A minibinder against a bacterial YdhG-like domain-containing protein

Target sequence: MAKVQKPTDIDAYISQFHSDVQAVLREVREAIHRAAPEAEETISYQMPAFRQHGILFYFAAWKGHIGLYPPISGDKAIEKAIARYAGPKGNLQFPLDEPMPLDLIERIVRLRVKQDAEKASAKWNKKAEHSRKPRTSRSSRNPFGIARTGG

Starting binder sequence: MDRKEYEKYAKKFSKYLPGIEEEFEELVEDNPDLTFKQAMSILYYGLKNAGYEEAADELEELIQ

Predicted complex (target, then binder):
Amino acid sequence: MAKVQKPTDIDAYISQFHSDVQAVLREVREAIHRAAPEAEETISYQMPAFRQHGILFYFAAWKGHIGLYPPISGDKAIEKAIARYAGPKGNLQFPLDEPMPLDLIERIVRLRVKQDAEKASAKWNKKAEHSRKPRTSRSSRNPFGIARTGG
Amino acid sequence: MDRKEYEKYAKKFSKYLPGIEEEFEELVEDNPDLTFKQAMSILYYGLKNAGYEEAADELEELIQ
């Protein structure tokens, strides 16, 4: 019999923590949704994760920080900005006793979304004709969104 | 990445995290550029997040 049960979704995962940690987890979750509005939530390896074409990243709460996995690479400005948050295996650790760097987290998420889409396009379009796709962002919501928790 | 090597570790530690063999297959299929160490770090943090600290330490020793 397993000692720990897998949470069914990110709401169930968050519900296990004290209210102050829950608030931080919800802030991070909201920032992720702002940066990746098409991403789907899932639980994998018993951790919150986000997926589009594939897994974008995992995140989890620890006693003193929010962890983000796997390591982030492929953009020198972002690599420099996240260096101070580097953990023992190159993962990121955002301290709970500091303001959560939500803007930086959004930049990280946008990089992962781009990398995920490029991998999917490269795999799919290896043999196909390339064509320039217009970048249209119809998911630019006004900041007056009806509900704060609306995803 | 050597698929047999990943399957070995996923199988060895599946008793702690039911369903991880399937989750591992999805991770590798969806993220073919992950290195072996990056894939194993996900398993490591999954074990720690679930409270299996000794199992996580064992994995770390096996993969350095």
């Amino acid at each position: 019999m397993a000692k720990v049960q897998k949470p069914t979704d990110i709401d169930a995962y968050i519900s296990q923590f004290h209210s102050d940690v829950q608030a931080v987890l919800r802030e991070v979750r909201e920032a992720i949704h702002r940066a990746a509005p098409e991403a789907e939530e899932t639980i994998s390896y018993q951790m919150p994760a986000f997926r589009q074409h594939g897994i974008l990243f995992y995140f989890a709460a620890w006693k003193g920080h929010i962890g983000l996995y796997p390591p982030i690479s492929g953009d020198k400005a972002i690599e420099k900005a996240i260096a101070r948050y580097a953990g023992p295996k190159g993962n990121l650790q955002f301290p709970l006793d500091e303001p959560m760097p939500l803007d930086l987290i959004e930049r990280i998420v946008r990089l992962r979304v781009k990398q995920d889409a490029e991998k999917a396009s490269a795999k799919w379009n290896k043999k196909a004709e390339h064509s320039r796709k217009p970048r249209t962002s119809r998911s630019s919501r006004n900041p007056f969104g009806i509900a704060r928790t609306g995803g | 990445m050597d698929r047999k090597e990943y399957e070995k570790y996923a199988k060895k530690f599946s008793k702690y995290l039911p369903g991880i063999e399937e989750e591992f297959e999805e991770l590798v299929e969806d993220n073919p550029d992950l290195t072996f160490k990056q894939a194993m770090s996900i398993l490591y943090y999954g074990l720690k997040n679930a409270g299996y600290e000794e199992a996580a330490d064992e994995l770390e020793e096996l993969i350095q």

The helical, 64-residue binder lay across the target's strand residues S44, M47, Y58 and Y69 and its loop residues Y45, W62, P70 and K89, a partly aromatic surface bordered by lysines. Every structure and outcome described here was computed, not measured. Target residues are identified as such throughout, and all others are the binder's. The starting design served as the first lead.

1. F24Y+D33F changed a helix 2 residue that grazed target Y45 and a loop residue that grazed target K119. The pair was predicted to be harmful and was dropped. No reliable bound structure emerged, so neither mutation could be singled out.

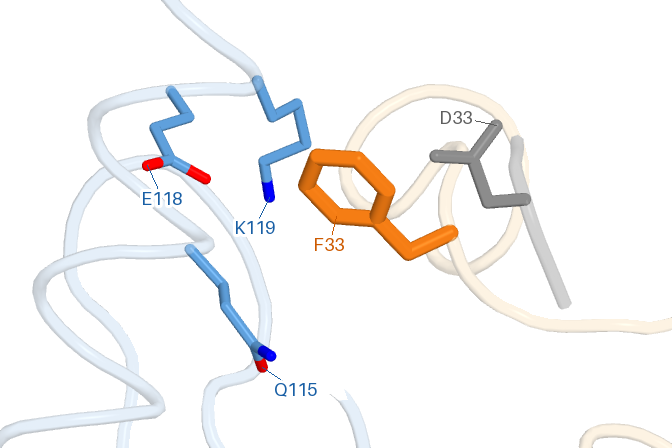
D33F near target Q115, E118 and K119, with the old side chain gray, the new one orange and target residues blue. Here and below, any dashes link polar atoms that lie close in one sampled model; the discussion ignores those that don't recur across predictions.

2. Y45E replaced a helix 3 tyrosine that lay against target M47, W62, Y69, K89 and N91 and hydrogen-bonded to the last. Predicted affinity was about the same, and tyrosine stayed. Glutamate kept the first three contacts, and new ones elsewhere, including a hydrogen bond from S41 to target N91, may have offset the losses.

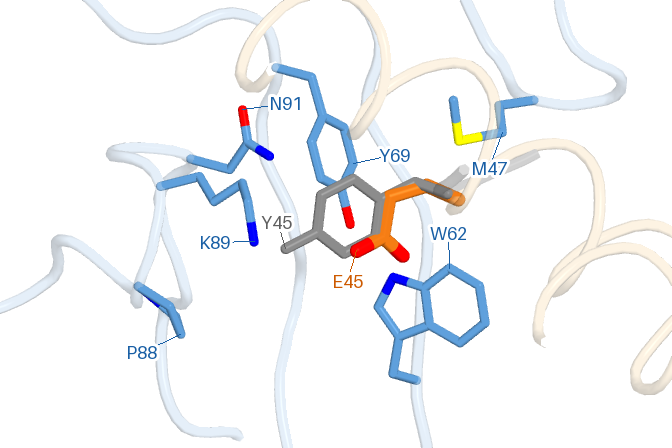
Y45E with target M47, W62, Y69, K89 and N91.

3. F24H altered the phenylalanine at the edge of target Y45. It was predicted to stabilize the complex greatly and became the current lead. Histidine touched that tyrosine and hydrogen-bonded to it, which phenylalanine's side chain cannot do, while E26 and D30 gained contacts with target I55. A small polar ring may have suited this spot, although its hydrogen bond did not persist in later models.

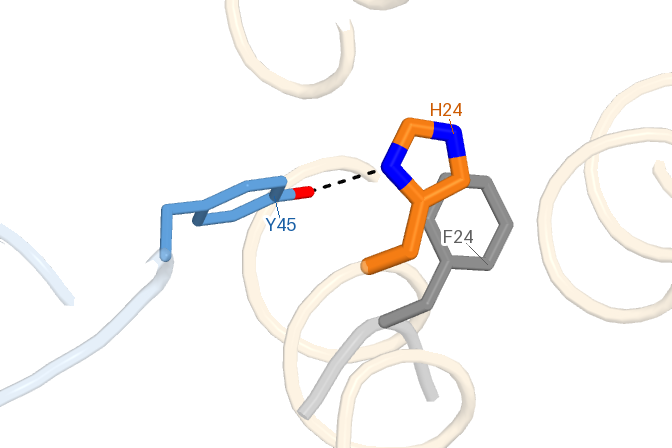
F24H beside target Y45.

4. E23D+A50Q came next. E23, in helix 2, had a salt bridge to target K6 and touched target S44 and the Y45 backbone; A50, in helix 3, met target Q46 and the V4 backbone. The variant scored below the current lead and was discarded. The shorter aspartate lost the salt bridge, glutamine bonded to the target's Q46 backbone instead of V4, and H24 lost its hold on target Y45. Any of these could have contributed.

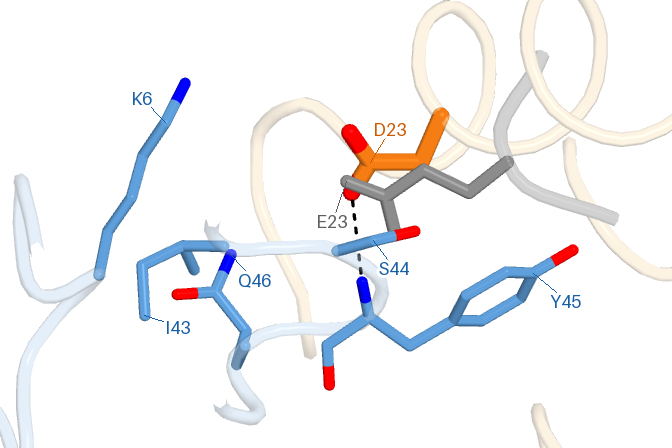
E23D with target K6, S44, Y45 and Q46.

5. E23D+Y45F shortened the same acid and removed the hydroxyl from the ring lying against target W62, Y69, K89 and N91. The pair was predicted to be harmless but no better, and was not kept. Phenylalanine preserved the ring's contacts, while aspartate again lost target K6. Neither the hydroxyl nor the salt bridge appeared essential.

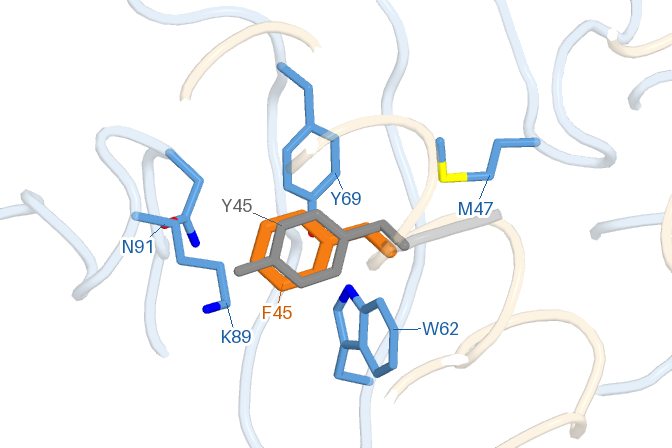
Y45F among target M47, W62, Y69, K89 and N91.

6. N49D put a charge on a helix 3 residue next to target W62. It was predicted to destabilize the complex severely and was rejected. The binder no longer had a dependable placement. Aspartate resembles asparagine in shape but cannot donate a side-chain hydrogen bond, and its charge was probably costly to bury beside tryptophan.

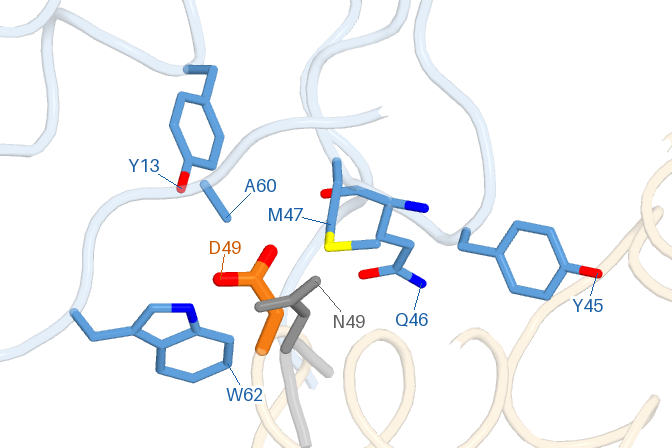
N49D near target Y13, Q46, M47 and W62.

7. E26K+L27S changed two helix 2 neighbors: E26 paired with target R51 and touched target I55, and L27 rested on target Y45 and Y58. The modelled interface deteriorated sharply, and both mutations were dropped. Lysine found no lasting partner, and serine hardly reached the tyrosines. Charge repulsion and lost hydrophobic contact were both plausible causes.

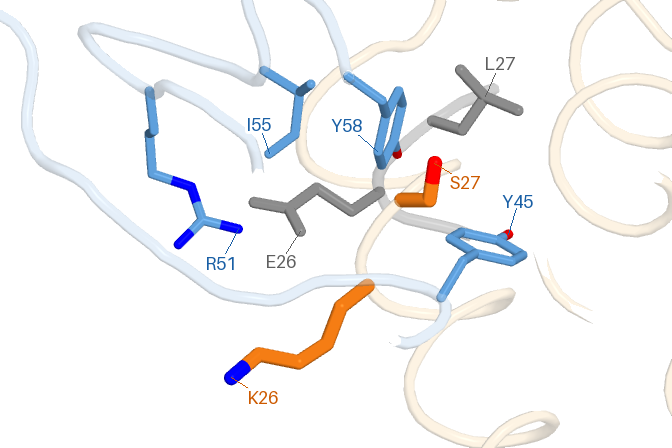
E26K+L27S with target Y45, R51, I55 and Y58.

8. N31Y+Y45F replaced a loop asparagine hydrogen-bonded to target R112 and again trimmed the ring beside target W62 and Y69. Predicted affinity was higher, and this became the current lead. Y31 kept the hydrogen bond, added others to the target's I55 and L56 backbone, and lay against target I55, P70 and R112. F45 matched tyrosine's contacts, which pointed toward Y31 without isolating its effect.

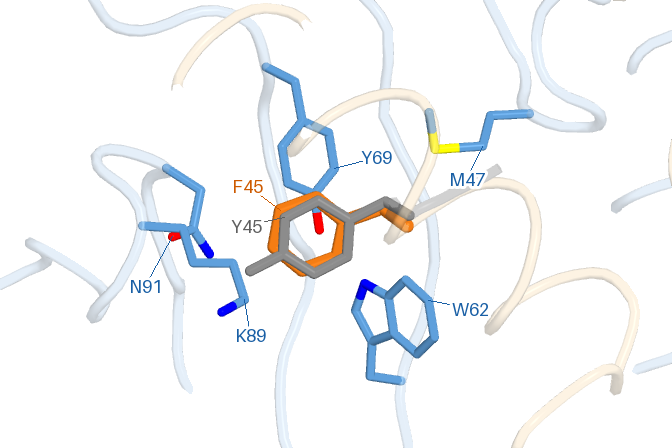
Y45F with target M47, W62, Y69, K89 and N91.

9. A50Y+G51W enlarged the alanine that met target V4 and Q46, and the loop glycine that skirted target M1, A2 and K3. The variant scored far below the current lead and was set aside. Y50 reached target V4, P7, Y13, Q16 and Q46, but W51 made no stable contact and Y52 lost target K3. Despite the added contacts, the bulk may have distorted the turn after helix 3.

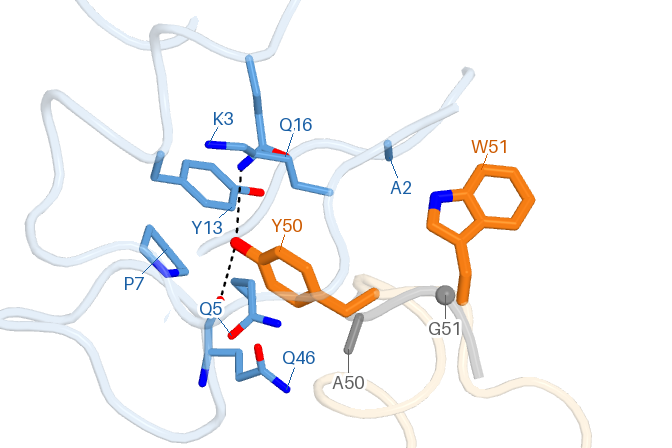
A50Y+G51W near target K3, P7, Y13, Q16 and Q46.

10. E23D+D30S changed the glutamate paired with target K6 and a helix 2 aspartate that touched target G54 and hydrogen-bonded to target I55 and K119. The modelled interface improved, and both mutations entered the current lead. D23 traded the salt bridge for a hydrogen bond to target S44, while S30 kept its predecessor's contacts and nestled against target I55. A small neutral residue may have fitted better there, but neither mutation was tested alone.

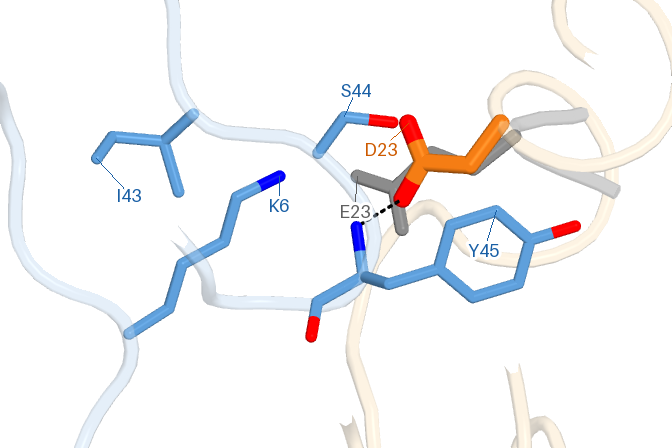
E23D with target K6, I43, S44 and Y45.

11. L43V+F45L shrank two helix 3 residues, the first touching target Y45 and the second target M47, W62, Y69, K89 and N91. The pair was predicted to destabilize the complex and was not retained. Valine almost lost the tyrosine, and leucine lost target K89 and N91. Since glutamate at 45 had shed those same contacts harmlessly, the shorter residue at 43 was a reasonable suspect.

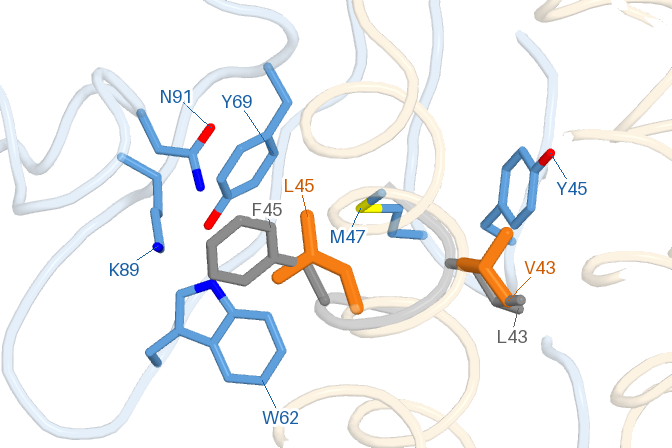
L43V+F45L with target Y45, W62, Y69, K89 and N91.

12. I20V removed a methyl group from a helix 2 residue touching target Y45. Predicted affinity hardly moved, and isoleucine stayed. Valine maintained the contact, so the extra carbon seemed dispensable.

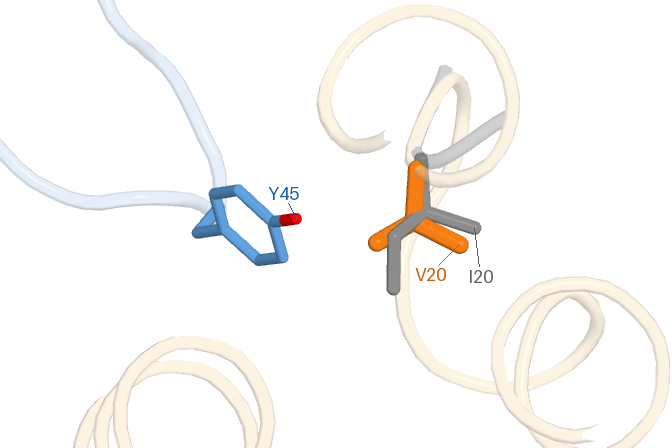
I20V beside target Y45.

13. K48M replaced a helix 3 lysine lying along target W62. It was predicted to be harmless, without a gain, and was not adopted. Methionine made the same contact, suggesting that the tryptophan used the aliphatic chain more than the charge.

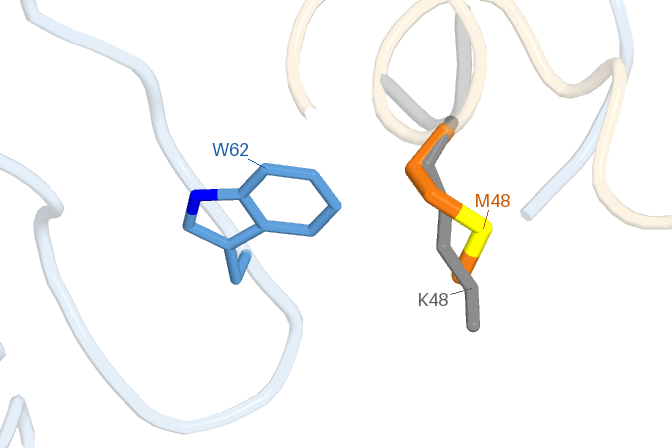
K48M beside target W62.

14. Y52I exchanged a loop tyrosine that rested against target K3. It scored below the current lead, which kept tyrosine. Isoleucine had no consistent contact, probably because it lacked the reach and flat face that a ring offers a lysine chain.

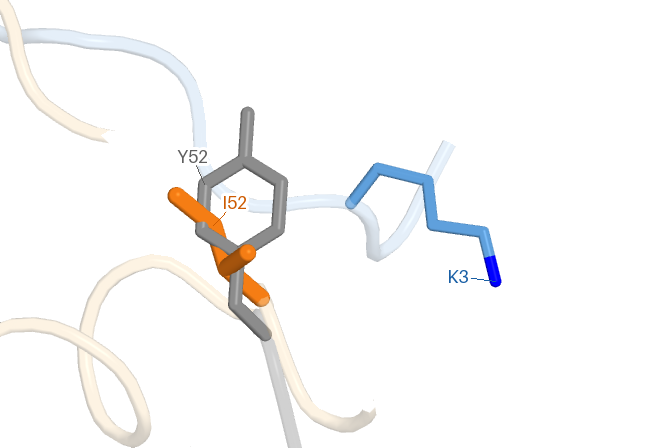
Y52I near target K3.

15. A50K lengthened the alanine whose backbone hydrogen-bonded to that of target V4. Predicted affinity was lower, and alanine remained. Lysine engaged target Q46 and the Q5 backbone, but the V4 bond and the contact of Y52 with target K3 disappeared. As with glutamine and tyrosine here, a larger side chain may have displaced the target's N-terminal segment.

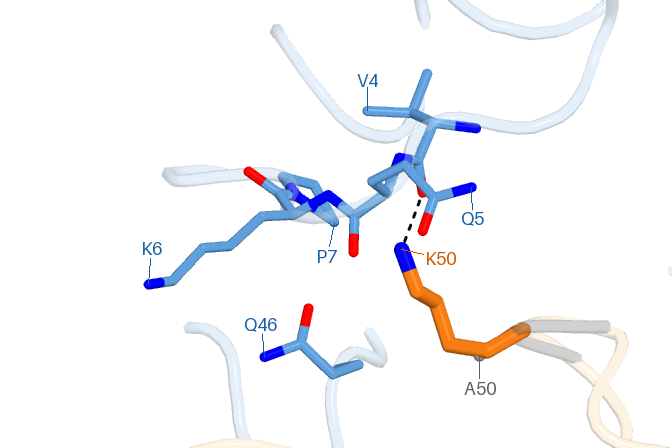
A50K with target V4, Q5, K6 and Q46.

16. Y31N reverted the loop tyrosine that engaged target I55, L56, P70 and R112. The variant scored level with the current lead, and tyrosine was retained. Asparagine gave up the ring's packing but still hydrogen-bonded to target R112 and the I55 backbone. With D23 and S30 present, the ring evidently added little, leaving the source of the gain in trial 8 uncertain.

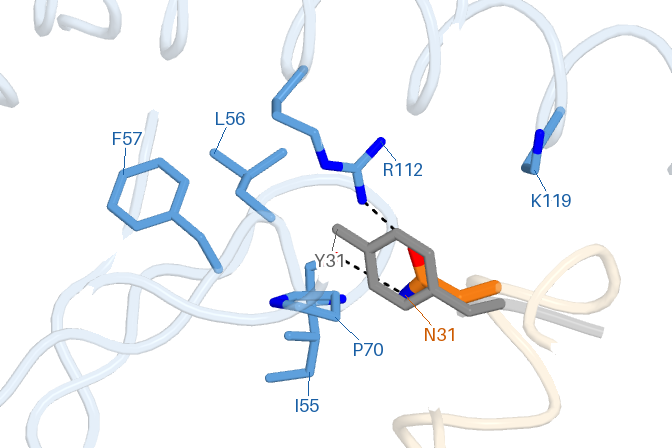
Y31N with target I55, L56, P70 and R112.

17. L34M changed a loop leucine that touched target P70. The modelled interface was of much the same quality, and leucine stayed. Methionine also met the proline, which apparently accepted either nonpolar chain.

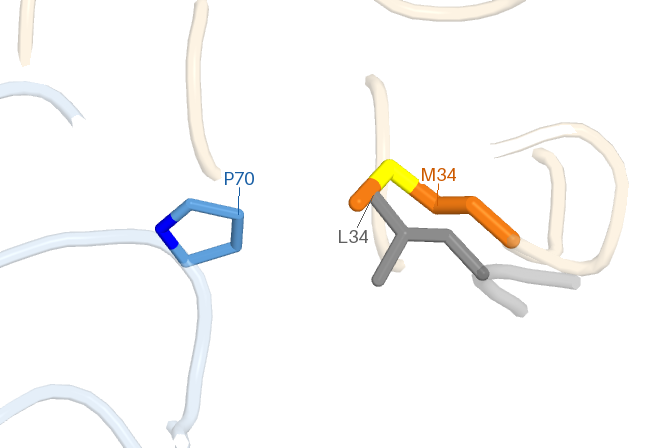
L34M beside target P70.

18. D23E+H24F restored two starting residues. D23 hydrogen-bonded to target S44 and the Y45 backbone, whereas H24 by now only brushed target Y45. The reversion was predicted to be harmful and was dropped. Glutamate lost the S44 hydrogen bond without recovering target K6, and L34 lost target P70. The result agreed with the benefit of histidine in trial 3, although the contacts at 24 did not explain it.

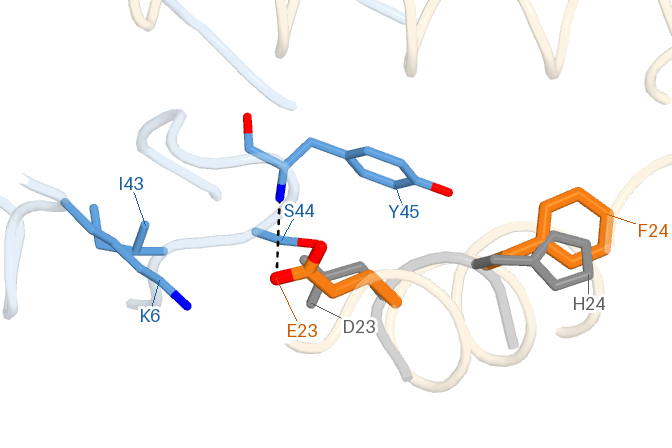
D23E+H24F with target K6, S44 and Y45.

The best design was the lead from trial 10, carrying E23D+F24H+D30S+N31Y+Y45F. It scored far above the starting design, and its interface was predicted with confidence.

Final binder sequence: MDRKEYEKYAKKFSKYLPGIEEDHEELVESYPDLTFKQAMSILYFGLKNAGYEEAADELEELIQ

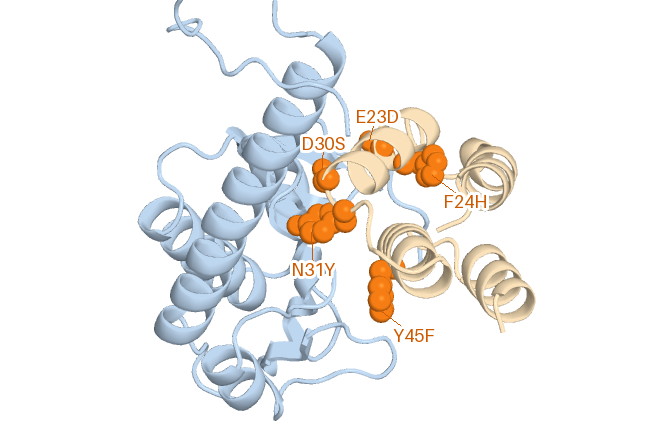
The final complex, with the target pale blue, the binder pale orange and side chains that differ from the start as orange spheres.

Taken together, the predictions favored a nonpolar center, with I20, L27, I42 and L43 around target Y45 and with L27 and I42 also covering target Y58. Beside it they favored histidine at 24, the only mutation to help on its own. Target W62 was best served by neutral asparagine at 49 and a long side chain at 48. Position 45 tolerated tyrosine, phenylalanine or glutamate, and position 34 leucine or methionine.

At the rim, the models favored an acid at 26 facing target R51, a hydrogen-bonding residue at 31 facing target R112, and aspartate at 23 together with serine at 30. Near the target's N-terminus they preferred a small residue at 50, glycine at 51 and a ring at 52. They argued against a negative charge at 49 and bulk at 50 and 51. On the evidence of paired mutations only, they also disfavored a positive charge at 26, shorter side chains at 27 and 43, and tyrosine at 24 with phenylalanine at 33.